# Editing a minibinder against phosphoglycerate mutase

The target is phosphoglycerate mutase from Herpetosiphonaceae.

Target sequence: MRVYLVRHGQSAENAADLKRLIGLEDFRQLLEHAQHSPLTALGREQAANVAEEIAAFNPTRLYSSPYIRAFDTAQIIAARVGLPIQTINELHEISAIVPFLLRRERVRLLRTMYIRGYLSQLIPHRPLWGETWWVAQRRVIKAWNTMLEQWSPSTRAVVVAHRAFIWMTLRYLQRHGGWRIVRRSTENAGISELESI

Starting binder: DVTLRIRLDDDDTLRIRIENDDRVRLFKLDDKDNLYRYSGSPDDDDILKDDDDDYVIRFDDDDEFWLYELLVGIDD

In silico complex, binder last:
Amino acid sequence: MRVYLVRHGQSAENAADLKRLIGLEDFRQLLEHAQHSPLTALGREQAANVAEEIAAFNPTRLYSSPYIRAFDTAQIIAARVGLPIQTINELHEISAIVPFLLRRERVRLLRTMYIRGYLSQLIPHRPLWGETWWVAQRRVIKAWNTMLEQWSPSTRAVVVAHRAFIWMTLRYLQRHGGWRIVRRSTENAGISELESI
Amino acid sequence: DVTLRIRLDDDDTLRIRIENDDRVRLFKLDDKDNLYRYSGSPDDDDILKDDDDDYVIRFDDDDEFWLYELLVGIDD
């Protein structure tokens, strides 16, 4: 089996300035609406370019996250390779949460809000919105097993998903074995390639 | 095992220690949003000492790479 984990093309959120200042409420709104962030013009070009590379792999299955930036990337790939898209809800991004590792509600760099949010996410608790690391880990495993149940030894699956989701999938597979990481990418429209052992 | 220790100071400084048997990695996000990172031994002066108010999370040894990438991947 071969699996190609593809990060969606650049989105409007990916083009954001990480050094801009943001308050907690505006950060919360950004997180809660991130699912609607569309591909940029560059993101569509990136998706078209990766679709050409993927076509050379002769894929047999195409999966996508339901988020519009991933689904639109998968549509560009689907048009090139002639495969239907199977949407799997559990492929959605692992968002940062609203941070609680702060004592003062003041504007901060967007980068800093993400760092504090991801660190807060590693601490066991019940966030008002989003998921902790442990909940996200279980969701990633569920998504993987849902797809794996559909595969055969000849399967060449393309999975269009998100940076943090792909990162945690690779972590899970490296820890539990059965798969070799042939290549890894964190870039928009980058490919992480897995081979069954 | 890898231990992640997080301390939130009263001035919003966030101090992070990632430790295994061999090394410690330190990160500090100060009250002006500057990120500092360095490596040292467990007994270095700038290394977080144990405090009852710290958040302490344990991970498997292979998770150190992923924790480091989380912090580095956000910094520029």

All structures and binding effects described here come from computation, not measurement.

## The binder's strands and helix tip

Round 1 makes L8→I + D33→E, and the predicted result is a neutral change from the parent, the best design so far. In strand 1, I8 keeps leucine's contacts with target L101, L102 and R103. In strand 4, the longer E33 forms salt bridges with target R106, R108 and R116 but gives up aspartate's hydrogen bond to the target's L109 backbone. Small hydrophobic losses elsewhere may offset the new charge pairs. The starting design remains the parent.

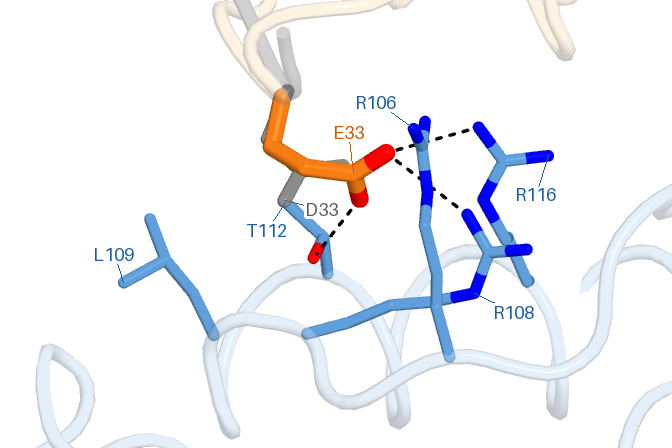
D33→E near target R106, R108, L109, T112 and R116, with the old side chain gray, the new one orange and the target blue. Only one of the repeated predictions is pictured each time, with dashes for its possible hydrogen bonds; the text follows the consensus of the predictions, so the two can differ.

Round 2 tries D33→E + D75→G. Given these edits, the model expects essentially unaltered binding. E33 again trades the L109 backbone bond for others, here with target R108 and T112. Binder D75 only grazes target R111, so glycine has little to lose. Neither edit is kept.

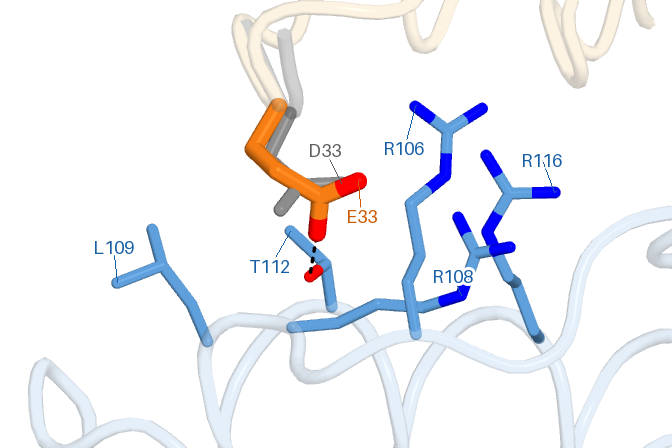
D33→E with target R106, R108, L109, T112 and R116.

With round 3's W66→H + I74→F in place, the binder appears in the prediction to match the parent. On the helix, H66 hydrogen-bonds to target W167 but loses tryptophan's contact with target R184. Just past the helix, F74 adds target R111 and Y114 to isoleucine's partners, I115 and Y118. Gains and losses may cancel, and the parent stays.

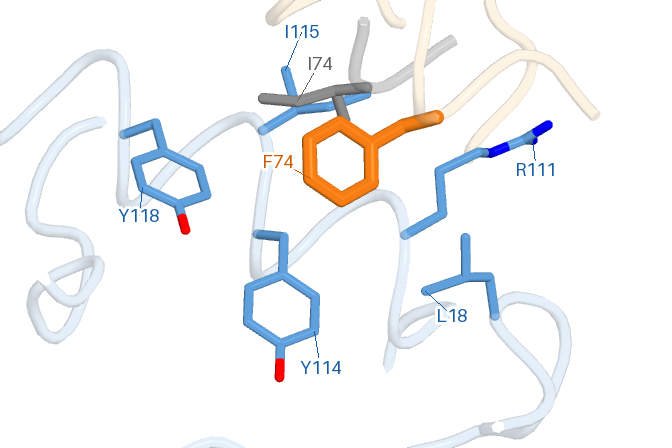
I74→F among target L18, R111, Y114, I115 and Y118.

## The first two strands and the target loop

When you put D12→T + L14→Q into the binder in round 4, predicted affinity falls sharply. The model cannot place this variant reliably, so only the parent offers clues. There, in strand 2, D12 pairs with target R106 and R108 and hydrogen-bonds to the R103 backbone, while L14 rests against target L101, R116 and L119. Removing a charge and making a hydrophobic contact polar could each be costly.

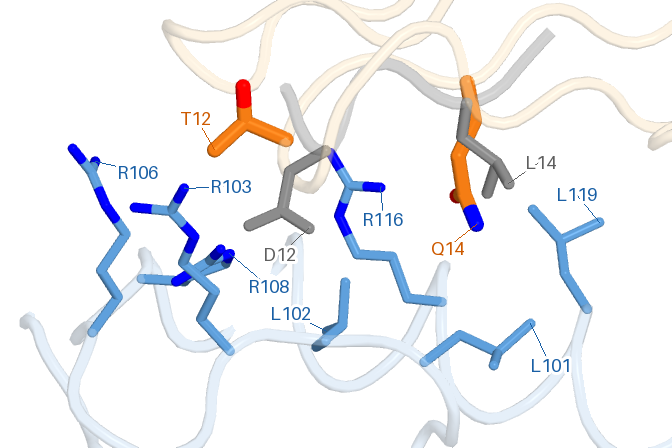
D12→T + L14→Q near target L101, R103, R106, R108, R116 and L119.

Round 5's L8→V + D12→H + F59→L is expected to weaken the complex greatly. The shorter V8 retains only target L101, and H12 lacks aspartate's salt bridges. In strand 5, L59 touches target W134 just as phenylalanine does. The damage therefore probably lies where the binder grips the target loop around R103.

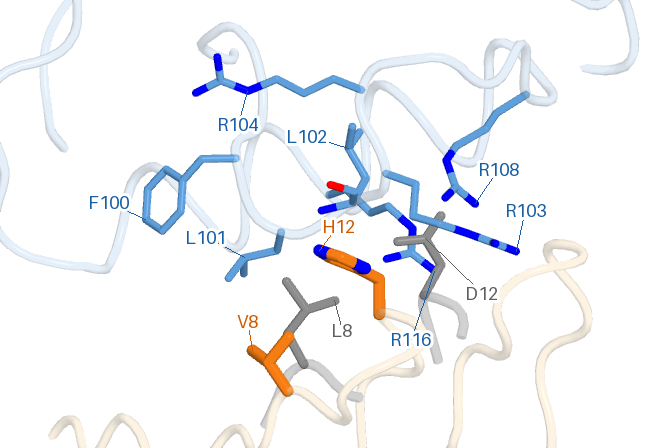
D12→H + L8→V beside target L101, L102, R103, R104 and R108.

For round 6, L14→F + D60→G, the prediction is a large setback. F14 leaves target L101 and R116, keeping L119 and reaching I123, and G60 drops the salt bridge to target R175. The whole binder shifts, with its I6 and L8 both losing target L101. The ring may be too bulky for this spot, although the glycine could also contribute.

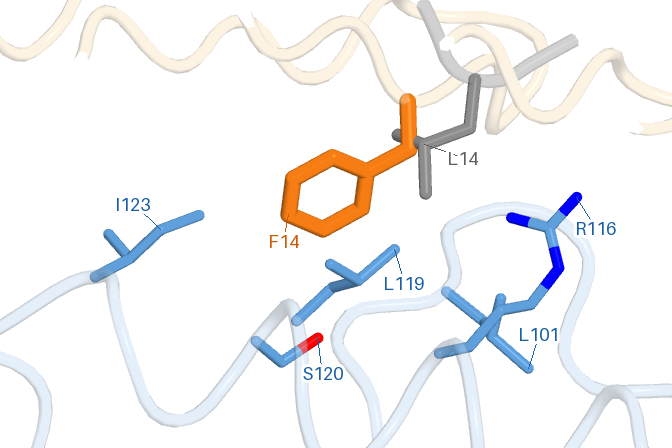
L14→F near target L101, R116, L119 and I123.

Given round 7's L8→E + L29→D + E69→D, the model expects greatly diminished binding. No dependable complex emerges. In the parent, L8 lies against the target's loop leucines, L29 in strand 3 covers target T112 and R116, and E69 on the helix only brushes target W167. Burying acids in place of the two leucines is a plausible cause, even near so many arginines.

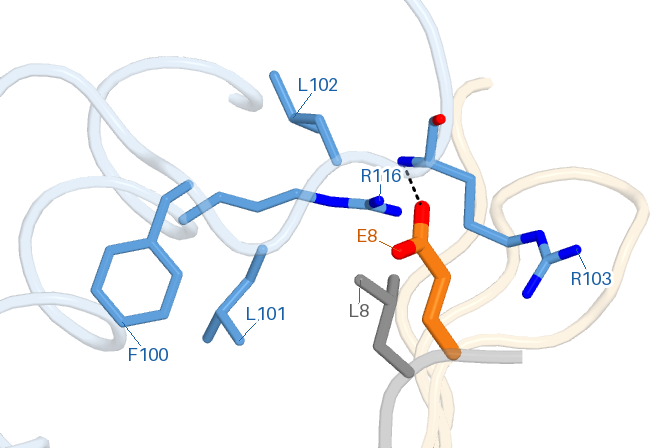
L8→E beside target F100, L101, L102 and R103.

With L8→F + L29→K in round 8, the binder is predicted to fall far short of the parent. Its placement is again uncertain. Phenylalanine may crowd the target loop, and lysine would bring a positive charge close to target R116, but the effects cannot be separated. None of the edits from rounds 4 to 8 is carried forward.

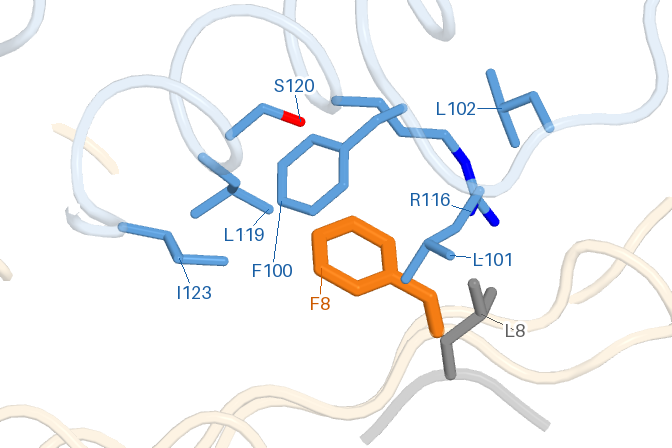
L8→F near target F100, L101, L102, R116 and L119.

## The sheet and its neighboring helix

When round 9 introduces D33→E + E69→G + D76→N, predicted affinity holds. E33 pairs with target R108 and R116 but lets go of L109. G69 gives up a marginal contact, and the binder's terminal residue merely skims target L18 instead of K19. Extra salt bridges at position 33 again bring no net gain, and the parent stays.

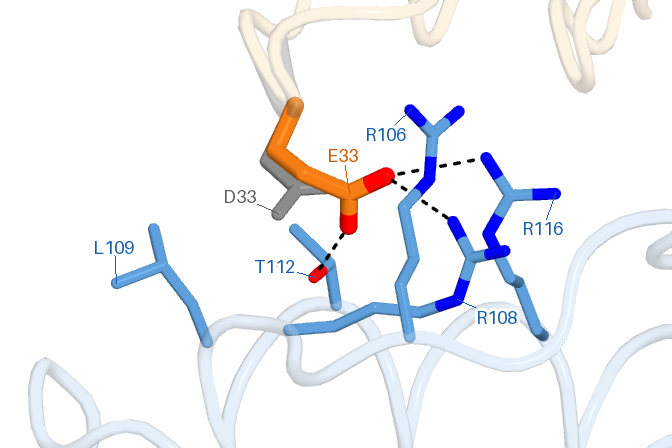
D33→E alongside target R106, R108, L109, T112 and R116.

Round 10's L8→H + I57→V + D60→E is expected to leave the complex about as strong as before. H8 preserves leucine's contacts, including the backbone hydrogen bond to target R103, which suggests that fit matters here more than strict hydrophobicity. V57 keeps target W134 and adds I123 and P124, while E60 touches target R175 without a salt bridge. These edits are set aside.

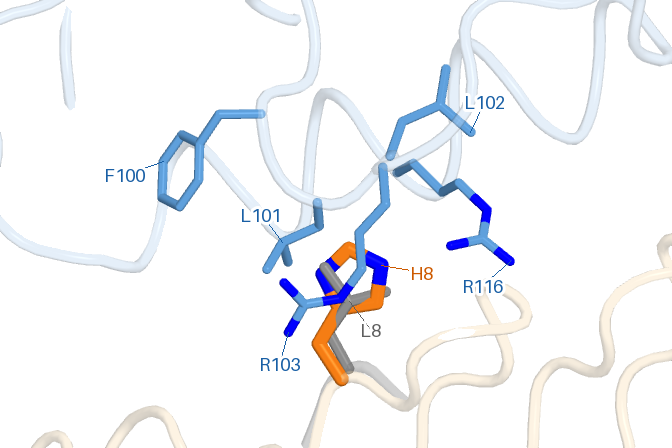
L8→H beside target F100, L101, L102 and R103.

Round 11, D12→W + W66→Y + E69→Y, comes out as a major predicted setback. W12 touches target L102 and R103 but cannot form aspartate's salt bridges, and binder L8 loses its backbone bond to R103. On the helix, Y66 meets target W133 and W167, and Y69 hydrogen-bonds to target R163. These contacts apparently cannot make up for the disturbance at the loop, so the variant is dropped.

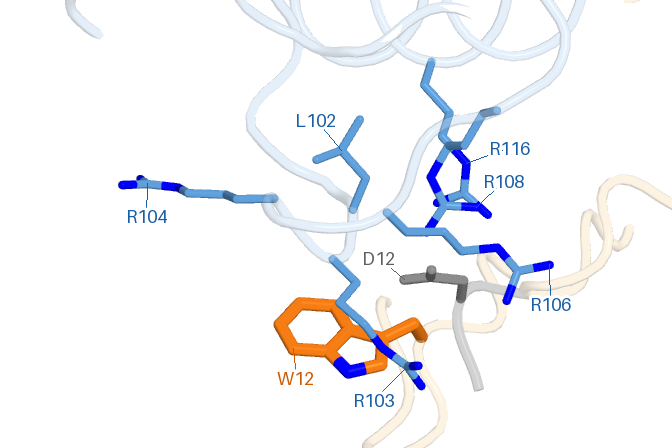
D12→W among target L102, R103, R104, R106 and R108.

Given L4→M + D12→Y + E69→F in round 12, the model expects much weaker binding. It finds no reliable arrangement. Binder L4 ordinarily touches target L122, and E69 does little in this parent, so suspicion falls on losing D12, though nothing isolates it. The starting design is still the parent.

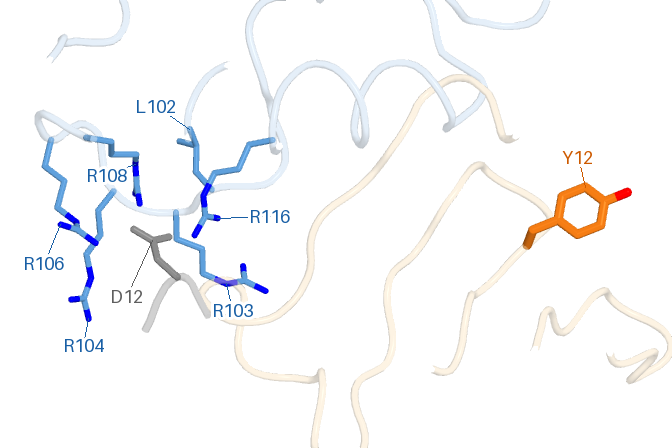
D12→Y near target R103, R104, R106 and R108, with the variant overlaid on the parent's pose.

## Strand 5 and the helix face

With round 13's F59→L + L70→I + I74→Y in place, the binder is predicted to outbind the parent. L59 maintains the contact with target W134. L70 touches only target Y118, whereas I70 also reaches I115 and L119. Y74 leaves target I115, keeps Y118 and adds L18, R111 and Y114.

A better fit against this largely hydrophobic target helix is a reasonable explanation, though no single edit can claim the credit. All three enter the new parent.

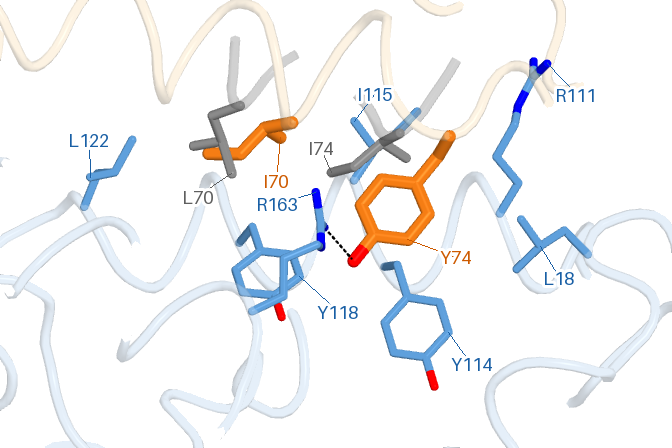
I74→Y + L70→I against target L18, R111, Y114, I115 and Y118.

When you add D60→P + L67→I in round 14, predicted affinity rises. P60, in the loop before the binder's helix, stays against target R175 but gives up aspartate's salt bridges with R171 and R175. I67, like leucine, scarcely reaches target L122. Elsewhere, binder D63 gains a hydrogen bond to target W133 and I70 gains target L122, while Y74 loses target Y114.

Proline restricts backbone motion, so it may help seat the helix, but the pair is only tested together. Both edits are carried forward.

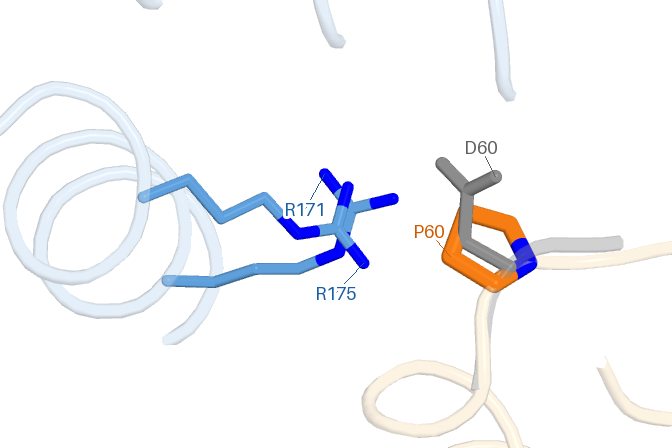
D60→P beside target R171 and R175.

## The acidic turn and the flanking strands

Round 15's D10→E + R15→V is expected to leave binding essentially unchanged. In the turn between the first two strands, E10 keeps the salt bridge to target R103 but loses a backbone hydrogen bond to R104. Binder position 15 has no lasting target contact with either residue. The parent is retained.

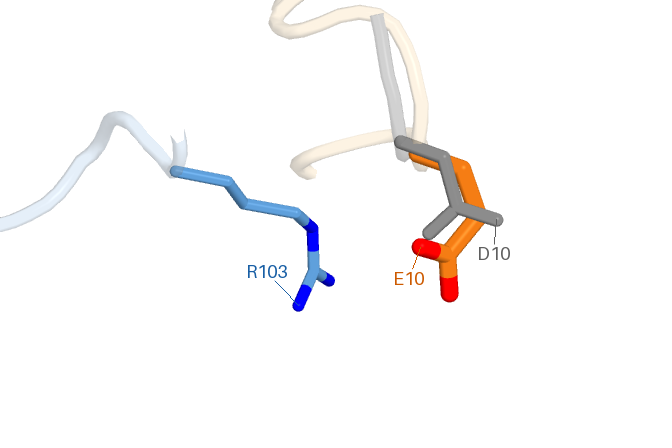
D10→E beside target R103.

For round 16, D12→E + E69→T, the predicted result is a setback. E12 keeps most of aspartate's interactions and adds a salt bridge to target R106, but binder L8 loses target L102, and binder L4 and I70 lose target L122. In this parent, E69 also pairs with target R163, a bridge that threonine cannot make. Either the longer acid or the lost bridge could be responsible, and neither edit is kept.

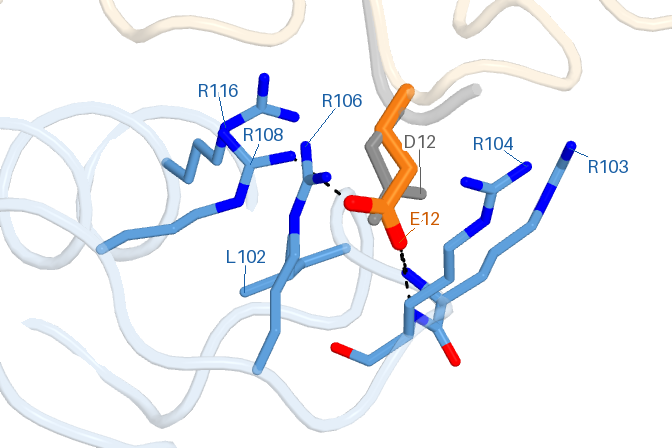
D12→E among target L102, R103, R104, R106 and R108.

Given round 17's L8→R + D12→N + L59→N, the model expects severely reduced binding. It cannot settle on a complex. R8 would bring positive charge to an arginine-rich target loop, N12 removes the acid that pairs with target R108, and N59 puts a polar group beside target W134. Any of these could hurt, and the parent stands.

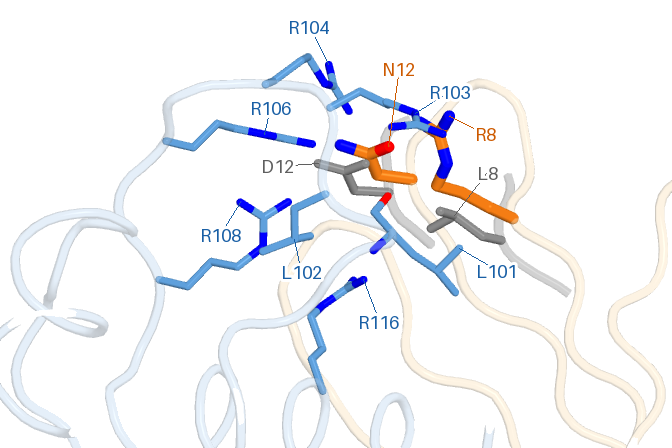
D12→N + L8→R near target L101, L102, R103, R104 and R108.

With D10→E + I57→V in round 18, the binder looks level with the parent in the prediction. E10 keeps the backbone bond to target R104 but loses the R103 salt bridge, and V57 touches target I123 and W134 just as isoleucine does. Both positions seem to tolerate a close substitute, and the parent is unchanged.

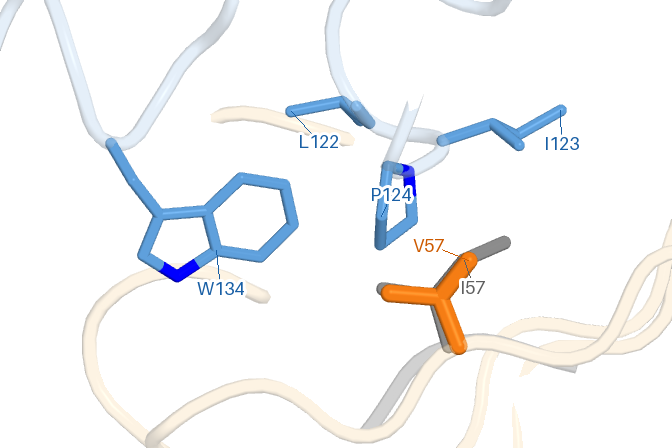
I57→V near target L122, I123, P124 and W134.

## What this target wants from a binder

The best design comes from round 14 and carries F59→L + D60→P + L67→I + L70→I + I74→Y. It is predicted to bind far better than the start, with a confidently modelled interface.

Final binder: DVTLRIRLDDDDTLRIRIENDDRVRLFKLDDKDNLYRYSGSPDDDDILKDDDDDYVIRLPDDDEFWIYEILVGYDD

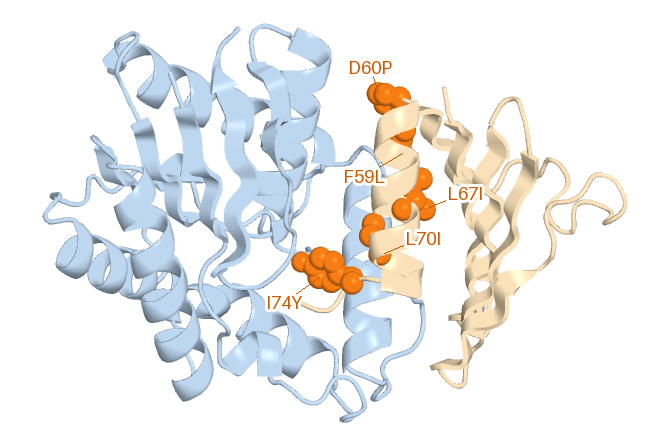
The whole final complex, with the target pale blue, the binder pale orange and the side chains that differ from the start as orange spheres.

The predictions favor preserving the grip on the target loop from L101 to R108. Binder D12 sits at its center, joining a short acid to the target's backbone and arginines. Every variant that replaces it fares worse, although each carries other edits too. Binder position 8 accepts leucine, isoleucine or histidine, whose backbone still bonds to target R103. Leucines at binder positions 14 and 29 are best left in place, while positions 10 and 33 accept either acid.

Elsewhere, the predictions favor aliphatic side chains at binder positions 57 and 59 against target W134, and isoleucine at 70 against target I115, Y118, L119 and L122. Binder Y55 and W66 supply aromatic contacts, and D62, D63 and E69 pair with the target's helical arginines. P60, I67 and Y74 belong to the favored combination, but their separate contributions are unknown, and Y74 is not among the final model's steady contacts.

The predictions argue against charged or bulky replacements for the binder's leucines at 8, 14 and 29, and against giving up D12. Nor do they reward salt bridges for their own sake: even on this arginine-rich surface, the gains come with broader hydrophobic contact along the binder's helix.